Substitutions in a nanobody designed against toxin YoeB

The target is toxin YoeB: MHLIFSENAWDDYLYWQKTDKKILTRINNIIKDIQRSPFEGIGKPEPLKHNLSGYWSRRIDDEHRIIYKVQEDGILIAQLRYHY

The starting nanobody is: EVQLVESGGGLVQPGGSLTLSCAASGFTFSDNSMAWYRQAPGKKRELVAGITPGGYIAYMDSVKGRFTISRDNAKNSVYLQMNSLRAEDTAVYYCATVYDDDGDGEYSRGDDLLWGQGTLVTVSS

Here is the predicted structure of the unmutated complex.
């Protein structure tokens, strides 16, 4: 399944690479799990509502989430930092 | 000492193609995200394409479907294949990576990236 980062997710990824390698490792593991099974797995997958309908979240920790959308041609990673 | 050396720029007609290359040294290439950024005259530097160590990719919207980023960890190199070039693609293209010195630094977009000297791409009739 093809996976692409938004520009915002790219900057979030670089943020973690610079500031916290443990969190980056967890992010990599969650992204791999999203590719394996987009709607169930690590980090309490939840569908989002309202203006984010069609997006899902996975928990990185109490403060941070991975926000992503499953599309016909793959998976868009929209955000890797903060909580929506 | 970290070095990033870009090559492959030049003058090309609209609709043409170029391949940019970036040779990296002085750090563990396979562990670091690599990217191409560009700066057109009078504009801010902007992300063109990025690739993580695991092969996850980002593209700016205007180049999606036309440009392809790839990496070769055995050669410590990152590439940008540019197809269907347009006049608005004219810019200096920079290879970049995040320098990670201790994992306790702050990150500012653009300010914490290490850049090469750039390679000029001109798309003109």
């Amino acid at each position: 399944m093809h996976l692409i980062f938004s520009e915002n997710a790219w900057d979030d990824y670089l943020y973690w690479q610079k500031t916290d390698k443990k969190i980056l490792t967890r992010i990599n593991n969650i992204i791999k799990d999203i590719q394996r099974s987009p709607f169930e797995g690590i980090g309490k997958p939840e569908p989002l509502k309202h203006n984010l309908s069609g997006y899902w979240s996975r928990r990185i920790d109490d403060e941070h989430r991975i926000i992503y959308k499953v599309q016909e041609d793959g998976i868009l990673i929209a955000q890797l930092r903060y909580h929506y | 000492e970290v070095q990033l050396v870009e090559s492959g720029g030049g003058l090309v007609q609209p609709g043409g193609s170029l391949t940019l290359s970036c040779a990296a040294s002085g750090f563990t290439f396979s562990d670091n995200s690599m990217a191409w950024y560009r700066q057109a005259p009078g504009k801010k530097r902007e992300l063109v394409a990025g690739i993580t160590p695991g092969g996850y990719i980002a593209y700016m919207d205007s180049v999606k479907g036309r440009f392809t980023i790839s990496r070769d960890n055995a050669k410590n190199s990152v590439y940008l294949q540019m197809n269907s070039l347009r006049a608005e693609d004219t810019a200096v293209y920079y290879c970049a990576t995040v320098y990670d010195d201790d994992g306790d630094g702050e990150y500012s977009r653009g300010d914490d990236l290490l850049w090469g000297q750039g390679t000029l791409v001109t798309v003109s009739s």

All structures and effects on binding here are computed, so they are plausible estimates rather than measurements.

The nanobody variant I57F/A58W/G103Y is expected to hurt binding badly relative to the start. Originally, binder Ile57 forms a backbone hydrogen bond with target Phe5, Ala58 rests against target Phe5 and Trp10, and Gly103 only grazes YoeB. The variant cannot be placed reliably on the target. Tryptophan may be too large for the alanine's space, but no single substitution can be blamed.

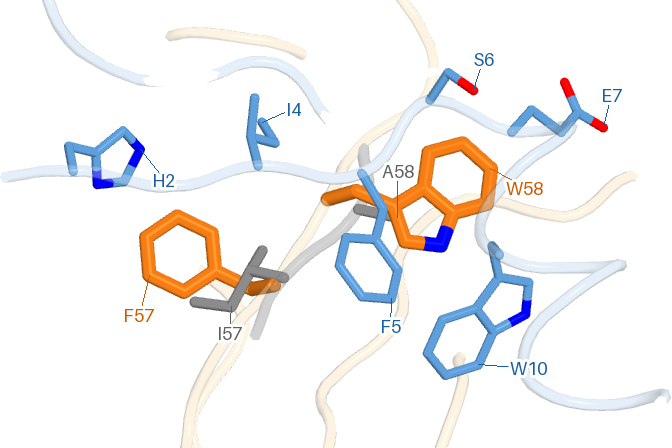
A58W and I57F laid onto the earlier pose near target Ile4, Phe5 and Trp10, with old side chains gray, new ones orange and target residues blue. Each close-up shows one of several predicted models, with close polar atoms joined by dashes; only those that persist from model to model count as bonds in the text.

With I57T/G105A/E106Y, computed binding goes down. Binder Thr57 keeps the backbone bond to target Phe5, and the CDR3 substitutions stay at the fringe of the interface. Elsewhere, binder Tyr56 gains a hydrogen bond to target Gln35, but binder Asn32 loses its bond to target Gln17 and binder Tyr107 comes away from target Lys18.

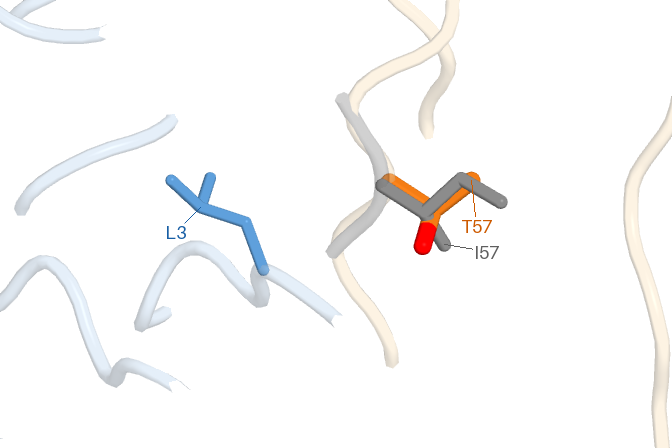
I57T beside target Leu3.

P53V, in CDR2, is also expected to hurt. Like proline, valine only skims target Tyr13, but binder Ile57 loses its backbone bond to target Phe5 and binder Ala58 leaves target Trp10. The rigid proline may hold the loop in a shape that supports those contacts.

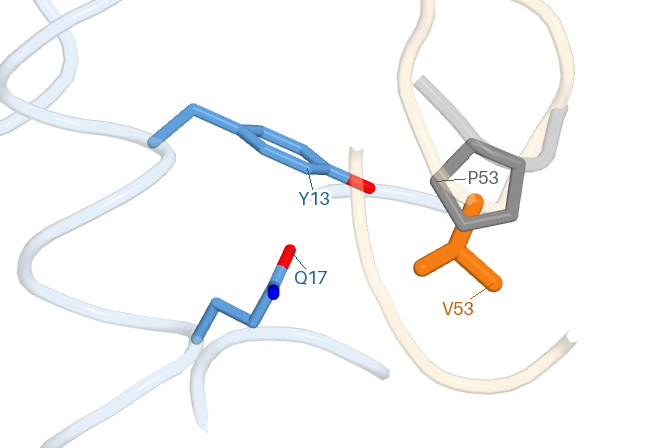
P53V near target Tyr13 and Gln17.

Y56L/I57V/Y107R lowers computed binding. Binder Leu56 still meets target Leu3 and Ile31 but misses Phe5, and binder Val57 lacks the backbone bond. In CDR3, Arg107 retains target Tyr15 while giving up the tyrosine's contacts with Leu14 and Lys18. Any of these losses could contribute.

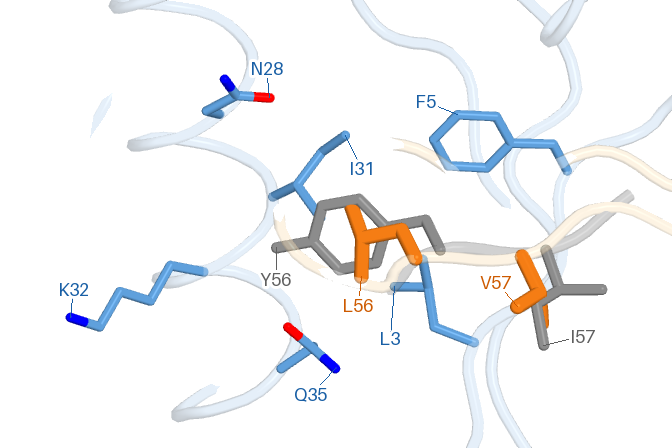
Y56L and I57V among target Leu3, Phe5 and Ile31.

Computed binding also falls with D101W. Binder Asp101 forms a salt bridge with target Lys18, whereas tryptophan merely lies against it. Binder Asp104 picks up a salt bridge to that lysine, apparently without compensating. A bulky aromatic ring may be a poor match for this charged patch.

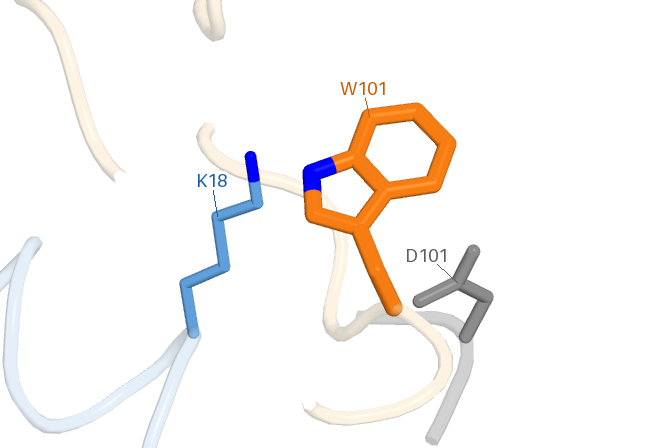
D101W next to target Lys18.

R109G leaves computed binding about the same. Glycine removes the packing and salt bridge between binder Arg109 and target Asp11. That pair may be worth little, as is common when water competes for surface charges. The starting sequence remains the best design so far.

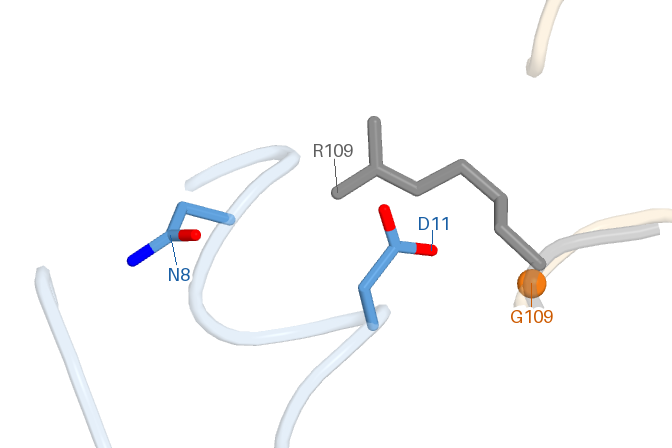
R109G near target Asn8 and Asp11.

Y56W is expected to help, and it is carried forward. The binder's tyrosine touches target Leu3 and Phe5 on a strand and Ile31 on a helix. Tryptophan keeps these, reaches target Asn28 and Lys32, and hydrogen bonds to Gln35. Its larger ring probably covers the hydrophobic surface between strand and helix more fully while still offering a polar group.

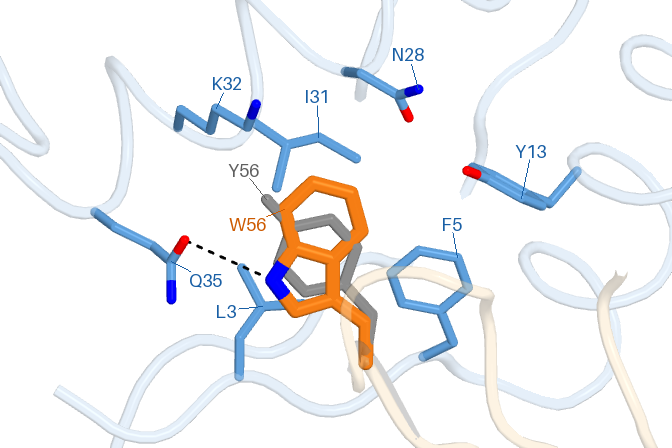
Y56W among target Leu3, Phe5, Asn28, Ile31, Lys32 and Gln35.

Adding S33T/I57T/E106R to that design sends computed binding sharply down. Binder Thr33 keeps the serine's contacts with target Trp10 and Gln17, adding Leu14 and a backbone bond to Gln17. Binder Thr57 still bonds to target Phe5, and binder Arg106 gains a backbone bond to target Lys18 as binder Tyr99 loses its own. These contacts do not explain so large a drop.

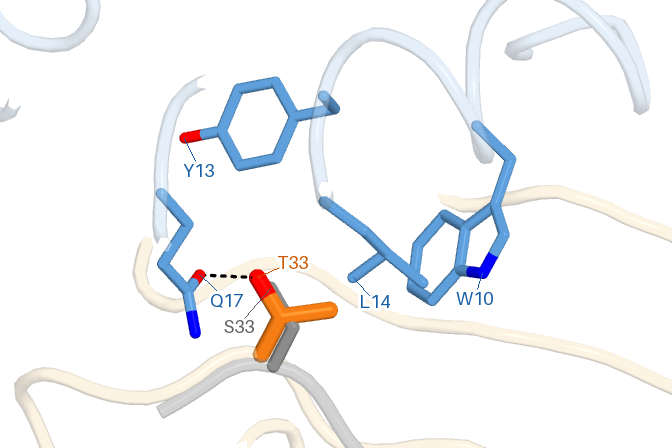
S33T with target Trp10, Tyr13, Leu14 and Gln17.

With G54L, computed binding goes up, and the substitution joins Y56W in the best design so far. Binder Gly54 has no lasting contact with YoeB, while leucine reaches target Asn28. Binder Trp56 now also meets target Tyr13, and binder Asp112 meets target Lys18. The leucine plausibly extends the buried patch around the tryptophan.

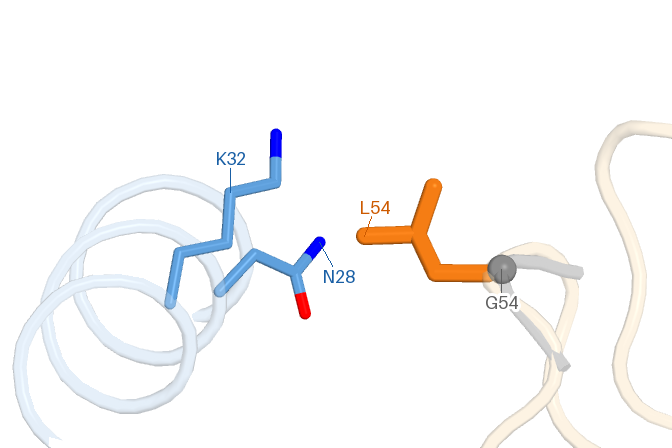
G54L near target Asn28 and Lys32.

I57L/E106R/G110L is expected to help further, and all three substitutions are kept. Binder Leu57 preserves the backbone bond to target Phe5, Arg106 stays at the edge of target Lys18 and Thr19, and Leu110, like the glycine before it, has no persistent partner on YoeB. Binder Asp112 loses contact with target Lys18. The contacts reveal neither the reason for the gain nor which substitution supplies it.

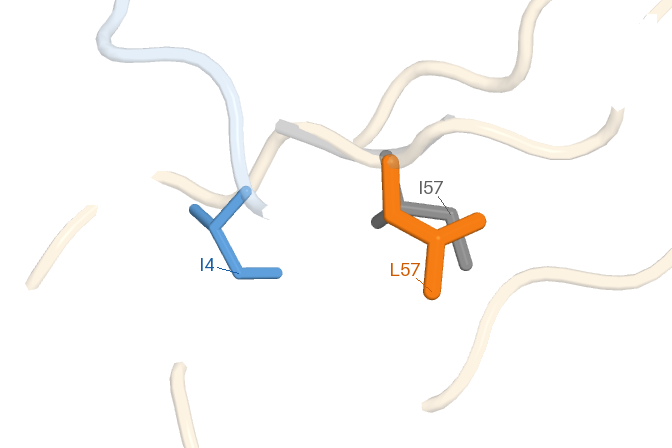
I57L beside target Ile4.

The reversion W56Y brings computed binding down. Tyrosine holds on to target Leu3, Phe5 and Ile31 but gives up Tyr13, Asn28, Lys32 and the hydrogen bond to Gln35. This supports the idea that tryptophan's broader reach matters, even with its neighbors changed.

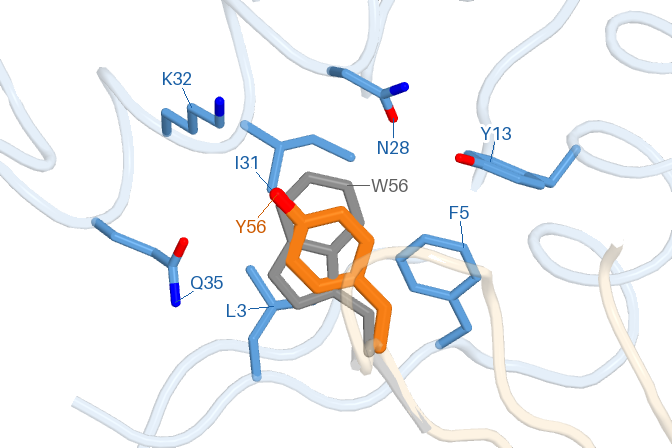
W56Y among target Leu3, Phe5, Tyr13, Ile31 and Gln35.

S33A makes little difference to computed binding and is not kept. Alanine loses the serine's side-chain hydrogen bond to target Gln17 but bonds to it through the backbone, and it sits against target Trp10 and Tyr13. Other polar contacts shift: binder Val98 gains a backbone bond to target Gln17, for example, while binder Tyr37 loses its bond to target Trp10. The serine hydroxyl appears dispensable.

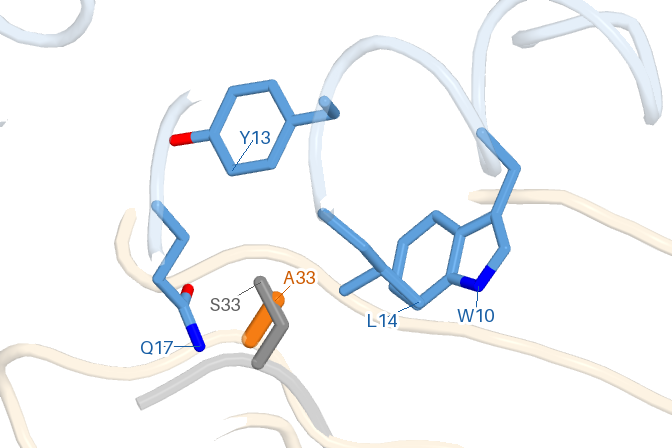
S33A with target Trp10, Tyr13 and Gln17.

T52Y is expected to hurt a great deal. Tyrosine touches target Phe5, Trp10 and Tyr13 just as threonine does, while binder Asp31 loses its backbone bond to target Gln17. Those contacts say little about the size of the effect, but a large ring among these aromatic residues may crowd the interface.

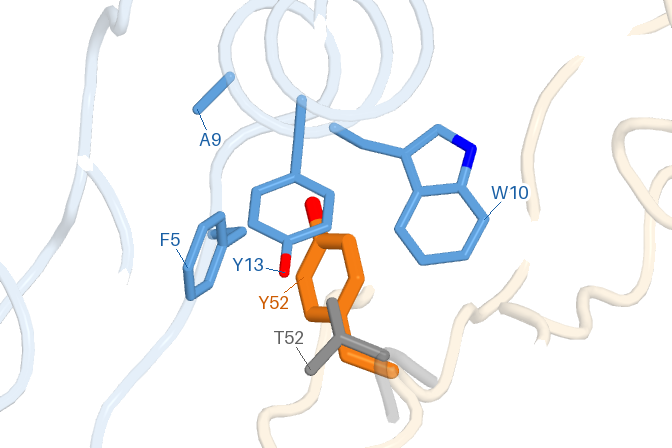
T52Y against target Phe5, Trp10 and Tyr13.

Computed binding drops steeply with L54G/L57I/L110G, which restores three starting residues. Binder position 54 loses target Asn28, position 57 keeps its backbone bond, and position 110 still makes no lasting contact. Binder Asp112 gains a salt bridge to target Lys18. The drop fits the earlier benefit of G54L, though the other reversions may share in it, and it suggests that binder Arg106 cannot sustain the gains without the leucines.

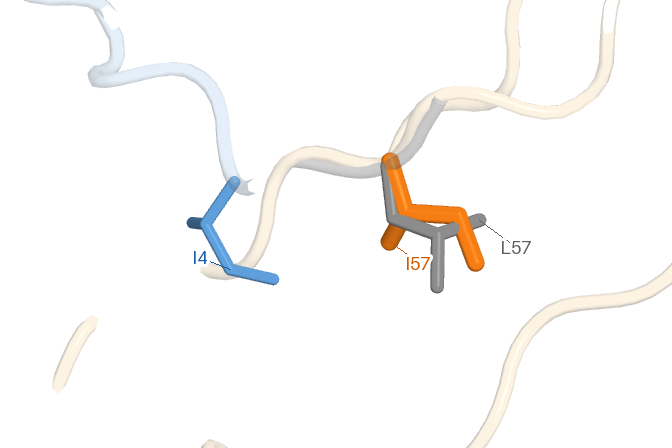
L57I beside target Ile4.

L57I/D101R/R109H is expected to be roughly neutral and is not adopted. Binder Ile57 keeps the backbone bond, Arg101 loses the salt bridge to target Lys18, and His109 trades the salt bridge with target Asp11 for a hydrogen bond. The pairing of binder Asp100 with target Lys21 also disappears. New contacts, including a hydrogen bond from binder Tyr107 to target Asp11, may compensate, or these salt bridges may simply contribute little.

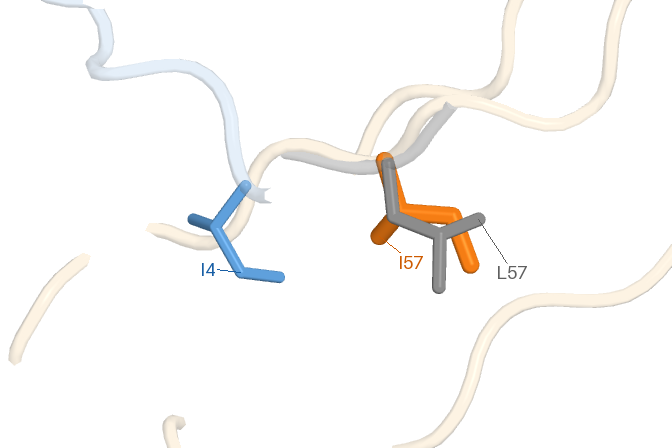
L57I next to target Ile4.

Computed binding holds steady with S108N, so the binder keeps its serine. Neither side chain engages the target consistently, which probably explains why exchanging small polar residues here matters so little.

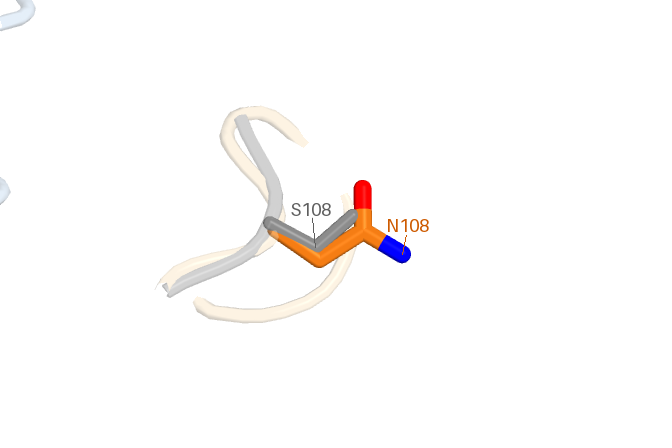
S108N, with no target residue close enough to be drawn.

V98P is expected neither to help nor to hurt, and valine stays. Proline retains contact with target Leu14 and exchanges Lys18 for Gln17. Binder Asp112 gains a backbone bond to target Lys18, while binder Asp100 loses its salt bridge to target Lys21. Either compact nonpolar residue seems to serve.

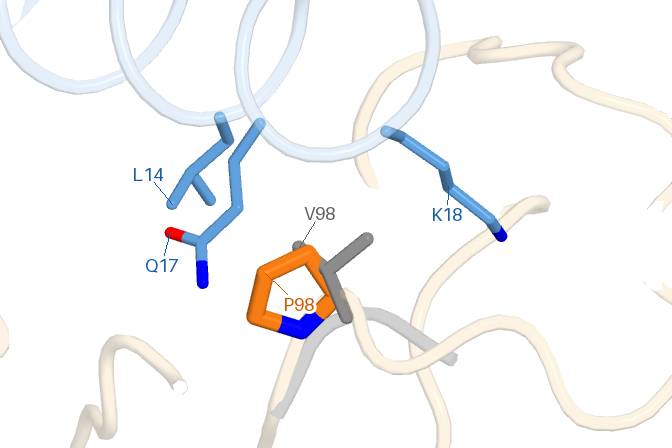
V98P with target Leu14, Gln17 and Lys18.

With D31T, computed binding is essentially unchanged, and the substitution is not carried forward. Both residues bond to target Gln17 through the backbone, so the side chain is probably of little consequence. Binder Asp112 gains a salt bridge to target Lys18 with no evident benefit.

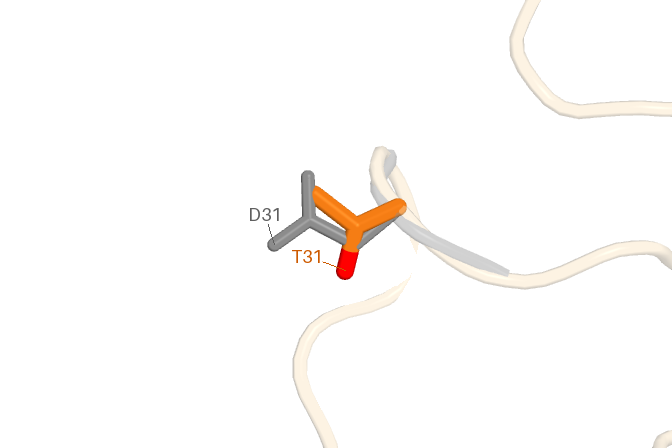
D31T, with no target residue near enough to appear.

The best design overall carries G54L/Y56W/I57L/E106R/G110L. Its computed binding is far better than the starting design's, and its interface is predicted with confidence.

Its sequence is: EVQLVESGGGLVQPGGSLTLSCAASGFTFSDNSMAWYRQAPGKKRELVAGITPLGWLAYMDSVKGRFTISRDNAKNSVYLQMNSLRAEDTAVYYCATVYDDDGDGRYSRLDDLLWGQGTLVTVSS

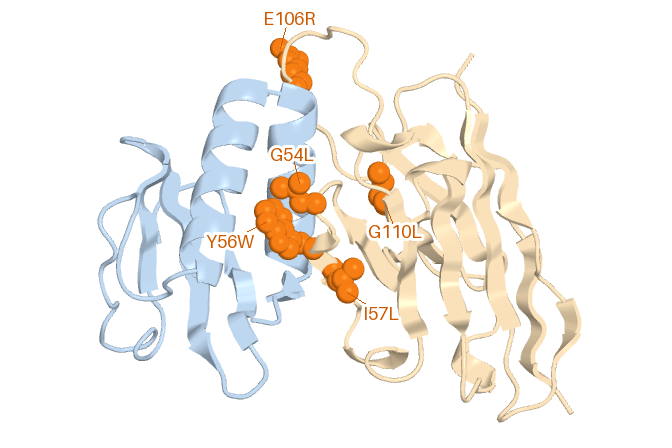
The whole final complex, with YoeB pale blue, the nanobody pale orange and the side chains that differ from the start as orange spheres.

For YoeB, the predictions favor a binder whose CDR2 covers the surface around target Leu3, Phe5, Tyr13 and Ile31. The clearest preferences are tryptophan at binder position 56, which also bonds to target Gln35, and leucine at binder position 54, against target Asn28. Binder position 57 pairs with the backbone of target Phe5 and accommodates leucine or isoleucine, with binder Pro53 apparently supporting that pairing. Binder Leu57, Arg106 and Leu110 are favored only as a group.

Around target Trp10, the favored design has small binder residues at 33, 35, 52 and 58, alongside framework Tyr37 and Leu47. CDR1 hydrogen bonds to target Gln17, while a compact nonpolar residue at binder position 98 and Tyr107 cover target Leu14. Individual CDR3 salt bridges appear less important. The predictions argue against large aromatic residues at binder positions 52 and 101, a smaller ring at 56 and valine at 53. Tryptophan at 58 and threonine at 57 also call for caution, although both appear only alongside other substitutions.